The target is a DUF4387 domain-containing protein from Pseudomonadota.

Target sequence: MKVLSEVAEVIRSKNAGPFVVTFDVFFKDRAEFEAVRAAGLVTRQAVCERYGVGDNALLGFEFYPFANALKFSIKREVSAGGPRDADAYGAQQHAPLLDMPALPD

Starting minibinder sequence: GLSARYRRVLRELFRELVEAFKGSHDEGEEERAYERLLRRLAERFPELSPAVRERIVSRLFYHARFEGDDPSFLQ

Structure prediction before any mutation:
Amino acid sequence: MKVLSEVAEVIRSKNAGPFVVTFDVFFKDRAEFEAVRAAGLVTRQAVCERYGVGDNALLGFEFYPFANALKFSIKREVSAGGPRDADAYGAQQHAPLLDMPALPD
Amino acid sequence: GLSARYRRVLRELFRELVEAFKGSHDEGEEERAYERLLRRLAERFPELSPAVRERIVSRLFYHARFEGDDPSFLQ
Repeated sequence: MKVLSEVAEVIRSKNAGPFVVTFDVFFKDRAEFEAVRAAGLVTRQAVCERYGVGDNALLGFEFYPFANALKFSIKREVSAGGPRDADAYGAQQHAPLLDMPALPD
Repeated sequence: GLSARYRRVLRELFRELVEAFKGSHDEGEEERAYERLLRRLAERFPELSPAVRERIVSRLFYHARFEGDDPSFLQ
């Protein structure tokens, strides 16, 4: 089993206003992108489970082949910069993605 | 220098891509635009490897698709 950090060249997150975090996953090449997409392990549901959120909190979920990228956003209950935001996910909001199952051996 | 020429050419190609995206966005149109940008990049920067040119075009597509029509990422 390869995890997402092993098949991705870049995994990043960025605040998009006080209640939304956007995530980008850039795969190493088109072959790795297509293999991960076809494996069906990295899905809307898997991301929701990983972050403990309902489906309505996931805003957009798109594999985009012309950029070898996966993009999605998550609506957060806790405002960015609030007391609880500082506790859980400081500078590493994408950390729960790093060991997500991505590609079977 | 090369850095300035590089940025200028990439801004030209990005604006062309954004204009193309104002029309139909079907997969065929995007694939044709992708191949066209690769060809244009190969003509303007034959010294870059095919892999590097592909990464550049992928970045242009990402920004045109998700970040809007502002070329400031090419600074």

All structures here are computed, and each effect comes from comparing predicted interfaces rather than from measurement.

## Mutant 1

The E31->R + R65->Q mutant shows reduced predicted binding compared with the template, the best design so far and here the starting one. Binder position 31, in helix 2, rests against target F66 as either residue. In helix 3, R65 pairs with target E62 and leans on target Y64, whereas neutral glutamine only grazes target Y64 and A67. Binder E30 and F61 also lose hold of target Y64, and new contacts elsewhere apparently fail to compensate.

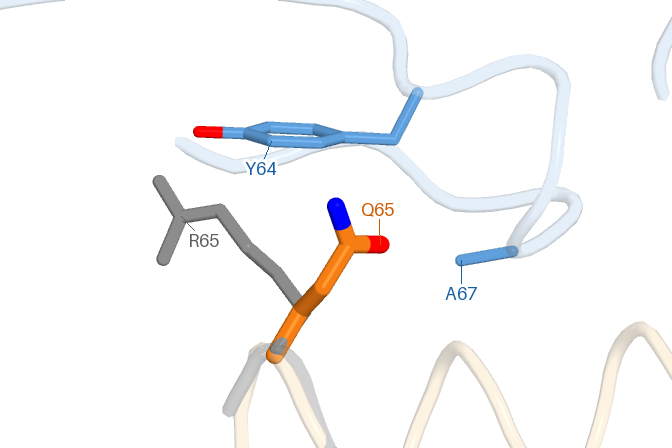
R65->Q near target Y64 and A67, with the old binder overlaid on the new pose, the old side chain gray, the new one orange and target residues blue. Here and below, any dashes link polar atoms that lie close in one sampled model; the description keeps to bonds found in a majority of the models.

## Mutant 2

Given R65->Y + D69->E, the model expects essentially unaltered binding, so the template stays. Tyrosine gives up the salt bridge to target E62 but lies against target Y64 and A67, while binder loop position 69 makes no lasting contact. That bridge seems dispensable, at least when a ring supplies packing instead.

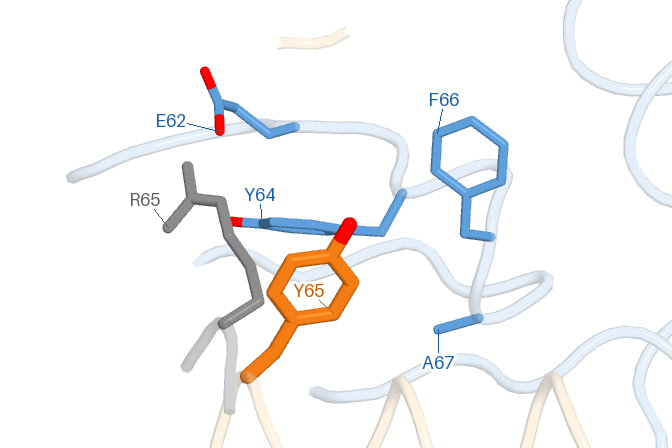
R65->Y with target E62, Y64, F66 and A67.

## Mutant 3

I'd call Y62->V + R65->Q a heavy loser for predicted binding. The model cannot place this binder reliably. In the template, binder Y62 reaches from helix 3 to hydrogen-bond with target R12, D24 and K71 and cover target F26. Short, nonpolar valine can form no such side-chain bonds, a likely cost, though position 65 changes too.

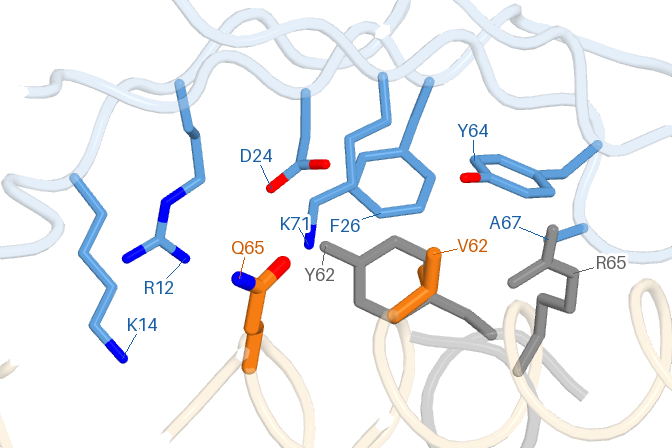
Y62->V + R65->Q with target R12, D24, F26, Y64 and K71.

## Mutant 4

The S58->F + F66->Y mutant is predicted to bind far worse, with no dependable pose. Binder S58, in helix 3, hydrogen-bonds to the backbone of target F66, which bulky phenylalanine cannot do. The binder's own F66 sits against target E62, Y64 and K71, where an added hydroxyl might fit poorly. Either substitution could be responsible.

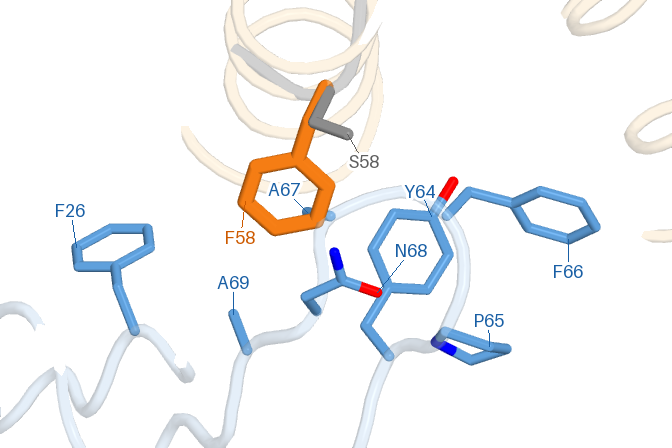
S58->F, overlaid on the template's pose, with target Y64, P65, F66 and A67.

## Mutant 5

The A33->V + Y62->R + D69->T mutant may well bind more tightly, by prediction, and becomes the template. Only position 62 of these steadily touches the target. Arginine trades tyrosine's hydrogen bonds for a salt bridge with target E9 and bonds to the backbone of target F27 and A67, while still covering target F26.

The pose shifts: binder E27 now pairs with target R37 and meets target P65, though it also nears acidic target E34, and binder E30 and F61 leave target Y64. Arginine's reach and charge plausibly drive the gain, but its effect is not isolated.

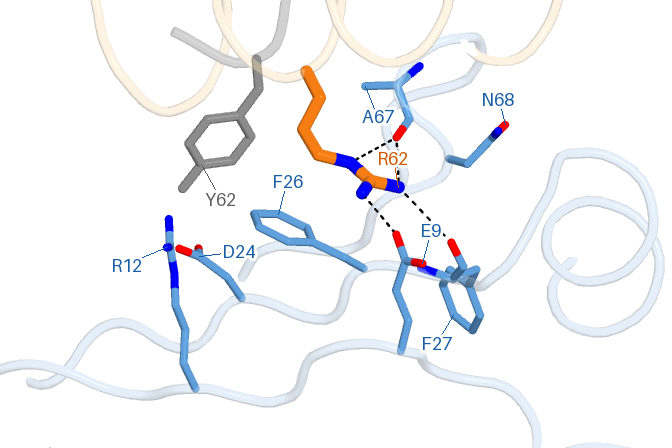
Y62->R with target E9, F26, F27 and A67.

## Mutant 6

Applied to the new template, E27->A + R59->Y strongly disfavors predicted binding. Alanine at binder position 27, in helix 2, loses the salt bridge to target R37 and the packing on target P65, and merely brushes target F66. In helix 3, R59 pairs with target E9, but tyrosine finds no stable partner. Losing charge pairs on both helices probably explains the drop.

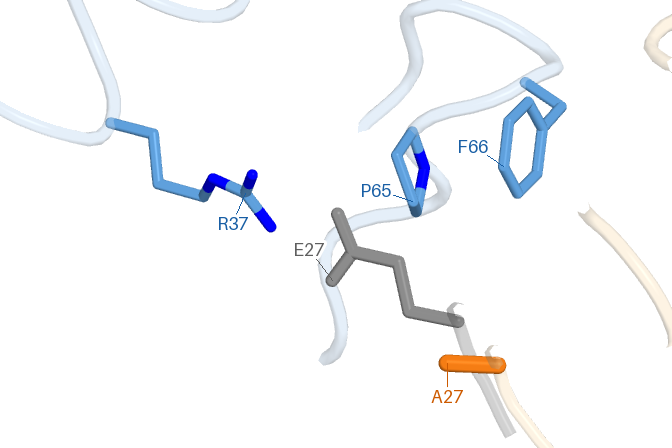
E27->A with target R37, P65 and F66.

## Mutant 7

The E30->L + R62->F mutant shows sharply reduced predicted binding, and its placement is uncertain. Binder E30 lies against target F66, a role leucine could in principle fill. Phenylalanine at binder position 62, however, can neither pair with target E9 nor bond to the backbone nearby. Together with the valine result, this suggests that the position needs a polar tip.

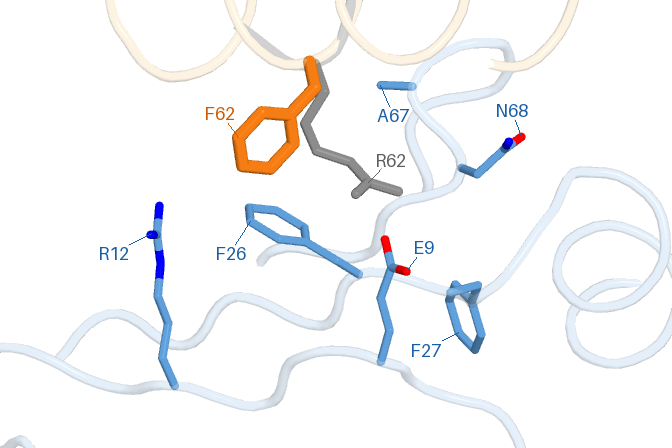
R62->F, overlaid on the template's pose, with target E9, F26, F27 and A67.

## Mutant 8

Given E30->K + Y34->L, the model expects greatly diminished binding and settles on no clear pose. Both binder residues press on target F66 from helix 2. Leucine removes an aromatic partner for that ring, and lysine reverses a charge in the neighborhood of target R30. Both are plausible costs that this pair cannot separate.

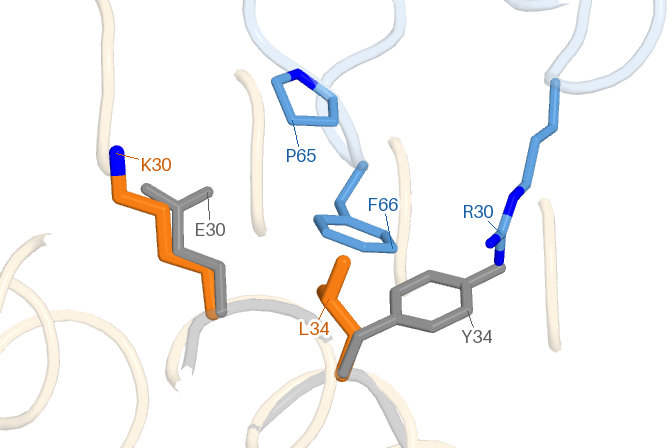
E30->K + Y34->L, overlaid on the template's pose, with target R30, P65 and F66.

## Mutant 9

I'd call E31->D + F61->Y another large loss for predicted binding, with no trustworthy pose. Aspartate shortens a binder side chain that touches target F66. Tyrosine adds a hydroxyl to binder F61, which nestles against nonpolar target F66 and A67. Even conservative substitutions may disturb a close fit.

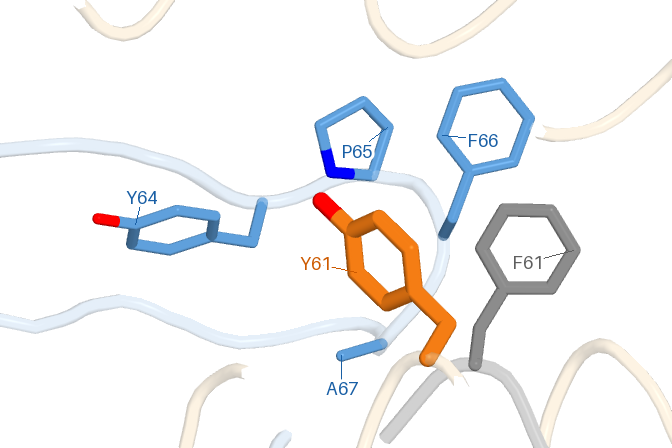
F61->Y with target Y64, P65, F66 and A67.

## Mutant 10

The S58->Q + F66->Q mutant probably binds far worse, according to the model, which cannot position it with confidence. In this template, binder F66 fills a patch formed by target D24, F26, Y64, A69 and K71, and flexible, polar glutamine is a poor stand-in for its ring. At binder position 58, glutamine may be too long to reproduce serine's bond to the target backbone.

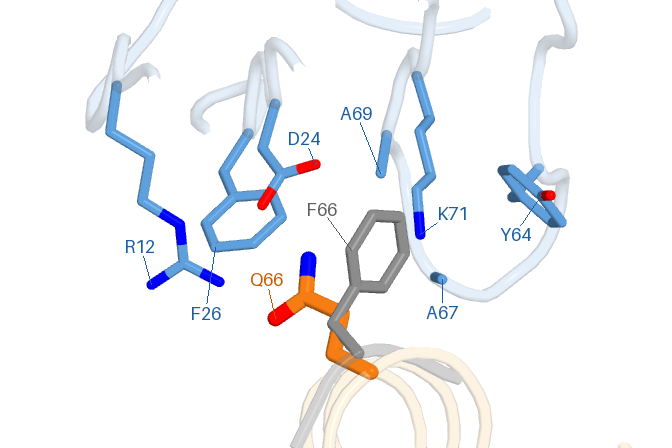
F66->Q, overlaid on the template's pose, with target D24, F26, Y64, A69 and K71.

## Mutant 11

Tried on the current template, E31->R + R65->Q may well tighten binding in the model, and it is carried forward. This same pair hurts the starting design. Now, however, binder R65 has no salt bridge to lose, and glutamine preserves its packing on target Y64. Binder R31 stays against target F66, despite approaching the like-charged target R30, and binder E27 is no longer close to target E34.

Relief of that acidic repulsion may help, although the contacts only partly explain the gain. A rejected pair can deserve another try once the pose has moved.

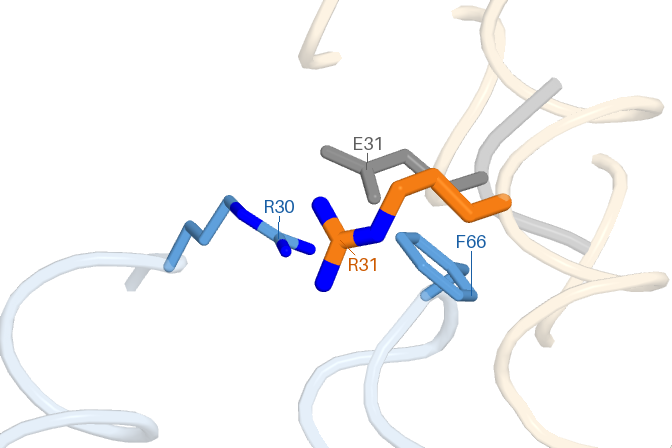
E31->R with target R30 and F66.

## Mutant 12

Applied to this template, E27->Q + E30->W + Q65->H strongly disfavors modelled binding. Binder Q27 hydrogen-bonds to target E62, abandoning glutamate's salt bridge with target R37 and its packing on target P65 and F66. Binder W30 spreads across target Y64 and F66, and H65 stays on target Y64. The added aromatic contact apparently cannot offset what position 27 loses.

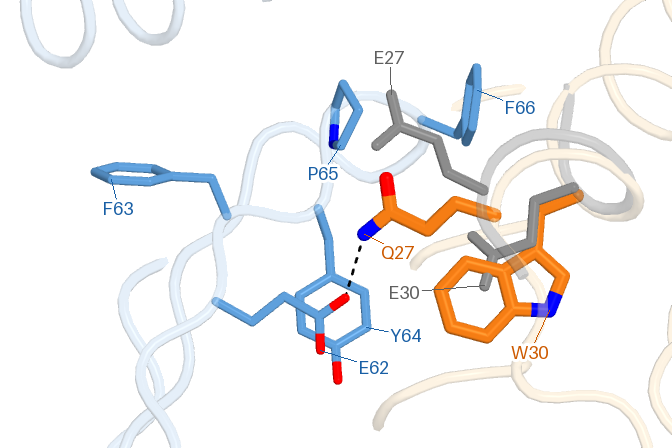
E27->Q + E30->W, with the old binder overlaid on the new pose, near target E62, Y64, P65 and F66.

## Mutant 13

The F61->V + E67->M mutant shows much weaker predicted binding and no reliable docking position. Valine likely falls short of target F66 and A67, which the binder's F61 ring covers. Uncharged methionine cannot keep the salt bridge from binder E67, in helix 3, to target R12. Either loss could matter.

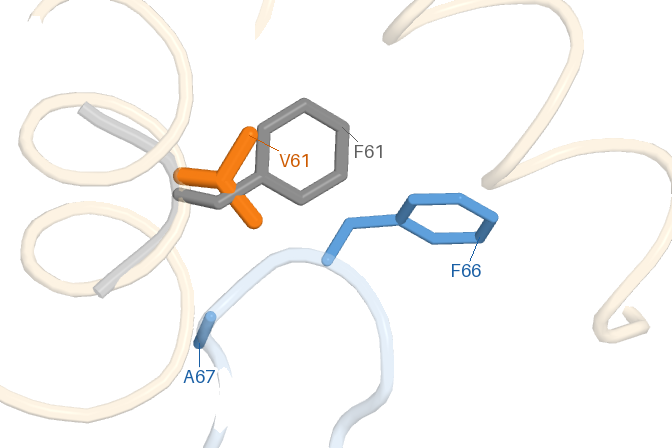
F61->V, overlaid on the template's pose, with target F66 and A67.

## Mutant 14

Given R62->V + Q65->M, the model expects severely diminished binding and leaves the pose unresolved. Methionine could conceivably rest on target Y64 as binder Q65 does. Valine is the likelier culprit, since it lacks the length and charge that link binder R62 to target E9 and the nearby backbone.

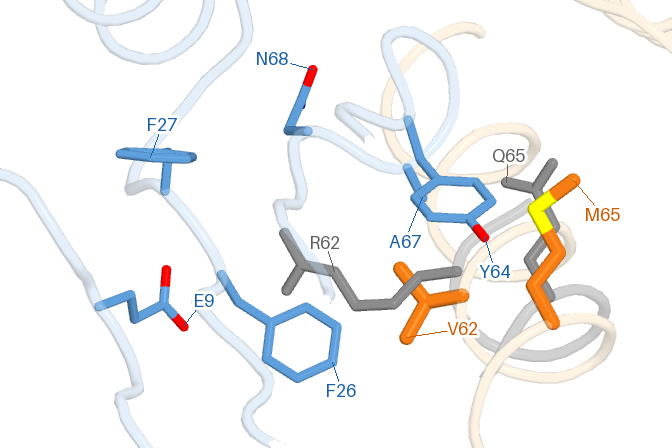
R62->V + Q65->M with target E9, F26, F27 and Y64.

## Mutant 15

I'd call E27->P + F61->Y a major setback for predicted binding. Binder Y61 still lies on target F66 and A67, but proline at binder position 27 loses all steady contact, including the bridge to target R37, and may distort helix 2. That points toward position 27, though the tyrosine remains suspect after appearing in mutant 9 as well.

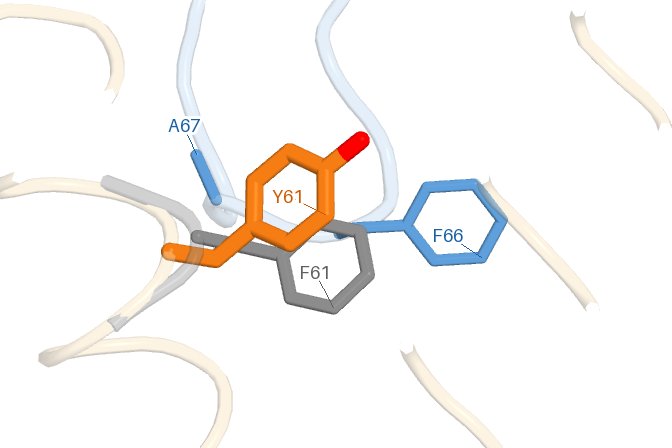
F61->Y with target F66 and A67.

## Mutant 16

The F21->L + R32->E mutant probably binds better, as modelled, and becomes the template. Neither binder position, 21 in helix 1 or 32 in helix 2, holds a contact with the target before or after. Binder F66 gains packing on target A67, while binder R62 loses its bond to that residue's backbone. These small changes do not explain the improvement, which may arise indirectly from helix packing or overall charge.

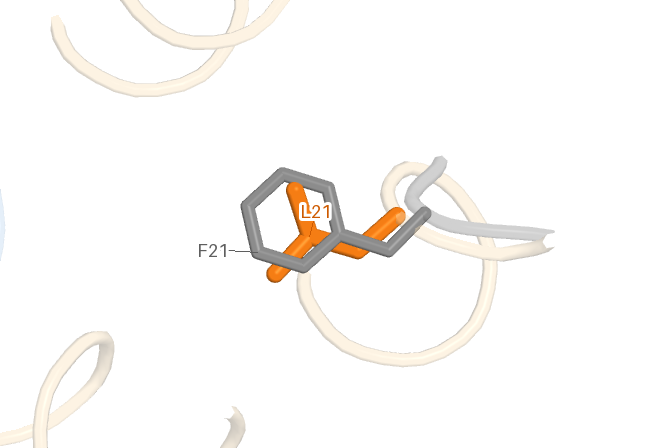
F21->L, with no target residue close enough to be drawn.

## Mutant 17

The R5->E + L48->M mutant is expected to bind about as tightly as the template, which is retained. Binder position 5, in helix 1, and position 48, in a loop, both lie off the interface. Binder R62 regains its bond to the backbone of target A67, but binder E27 again nears acidic target E34, and the effects may cancel.

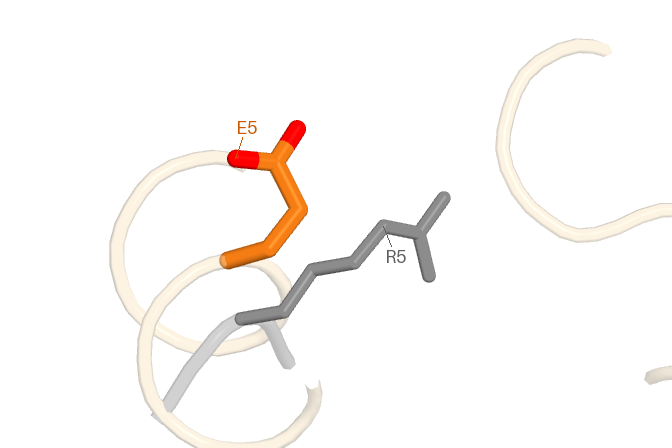
R5->E, with no target residue close enough to be drawn.

## Mutant 18

Applied to the template, D26->T + R40->K + P50->E is neutral for predicted binding and is not kept. These binder positions, in a loop, helix 2 and helix 3 respectively, form no persistent target contacts. Binder R62 recovers its backbone bond to target A67 as binder F66 stops packing on that residue, seemingly an even trade.

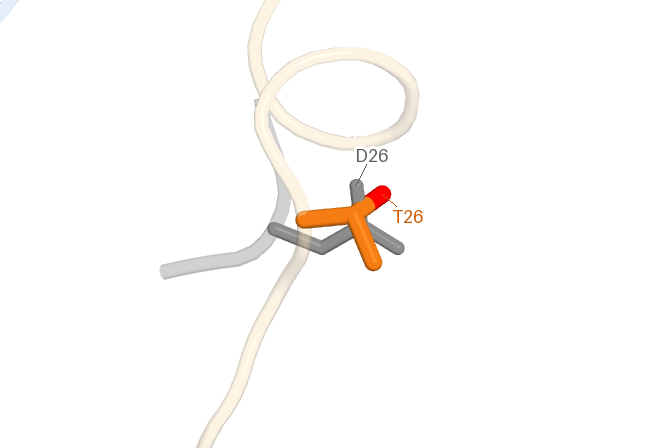
D26->T, with no target residue close enough to be drawn.

## What the predictions favor

The best design overall is mutant 16, carrying F21->L + E31->R + R32->E + A33->V + Y62->R + R65->Q + D69->T. It is predicted to bind far better than the starting design, with a confidently modelled interface.

Final minibinder sequence: GLSARYRRVLRELFRELVEALKGSHDEGEEREVYERLLRRLAERFPELSPAVRERIVSRLFRHAQFEGTDPSFLQ

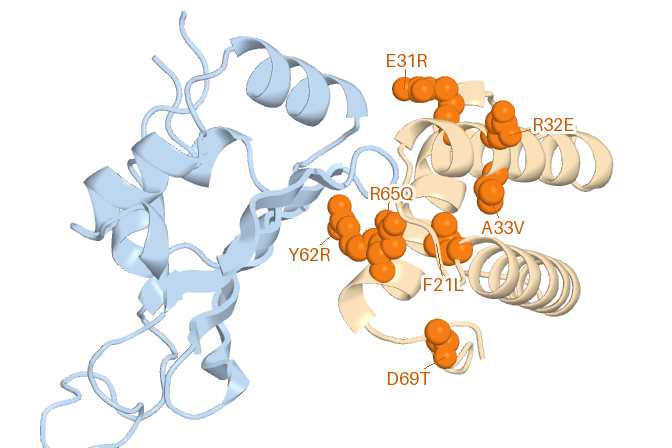
The final complex, with the target pale blue, the binder pale orange and side chains that differ from the start as orange spheres.

The predictions favor a binder that surrounds the target's loop residue F66, using the aromatic rings of Y34 and F61, the side-chain stems of E27, E30 and R31, and a small S58 that bonds to the loop's backbone. They also favor phenylalanine at binder position 66, spread over the target's strand surface around F26 and Y64.

Complementary charges frame this packing: binder E27 meets target R37, binder E67 meets target R12, and binder R62 reaches target E9 and the backbone of target F27. Position 65 is more forgiving, with glutamine sufficient to touch target Y64 in the final pose.

Because the substitutions come in groups, individual blame remains an inference. Still, the predictions argue against removing the acid at binder position 27, placing a purely nonpolar residue at 62, enlarging S58, or replacing the rings at 34, 61 and 66, even by tyrosine in the case of the phenylalanines.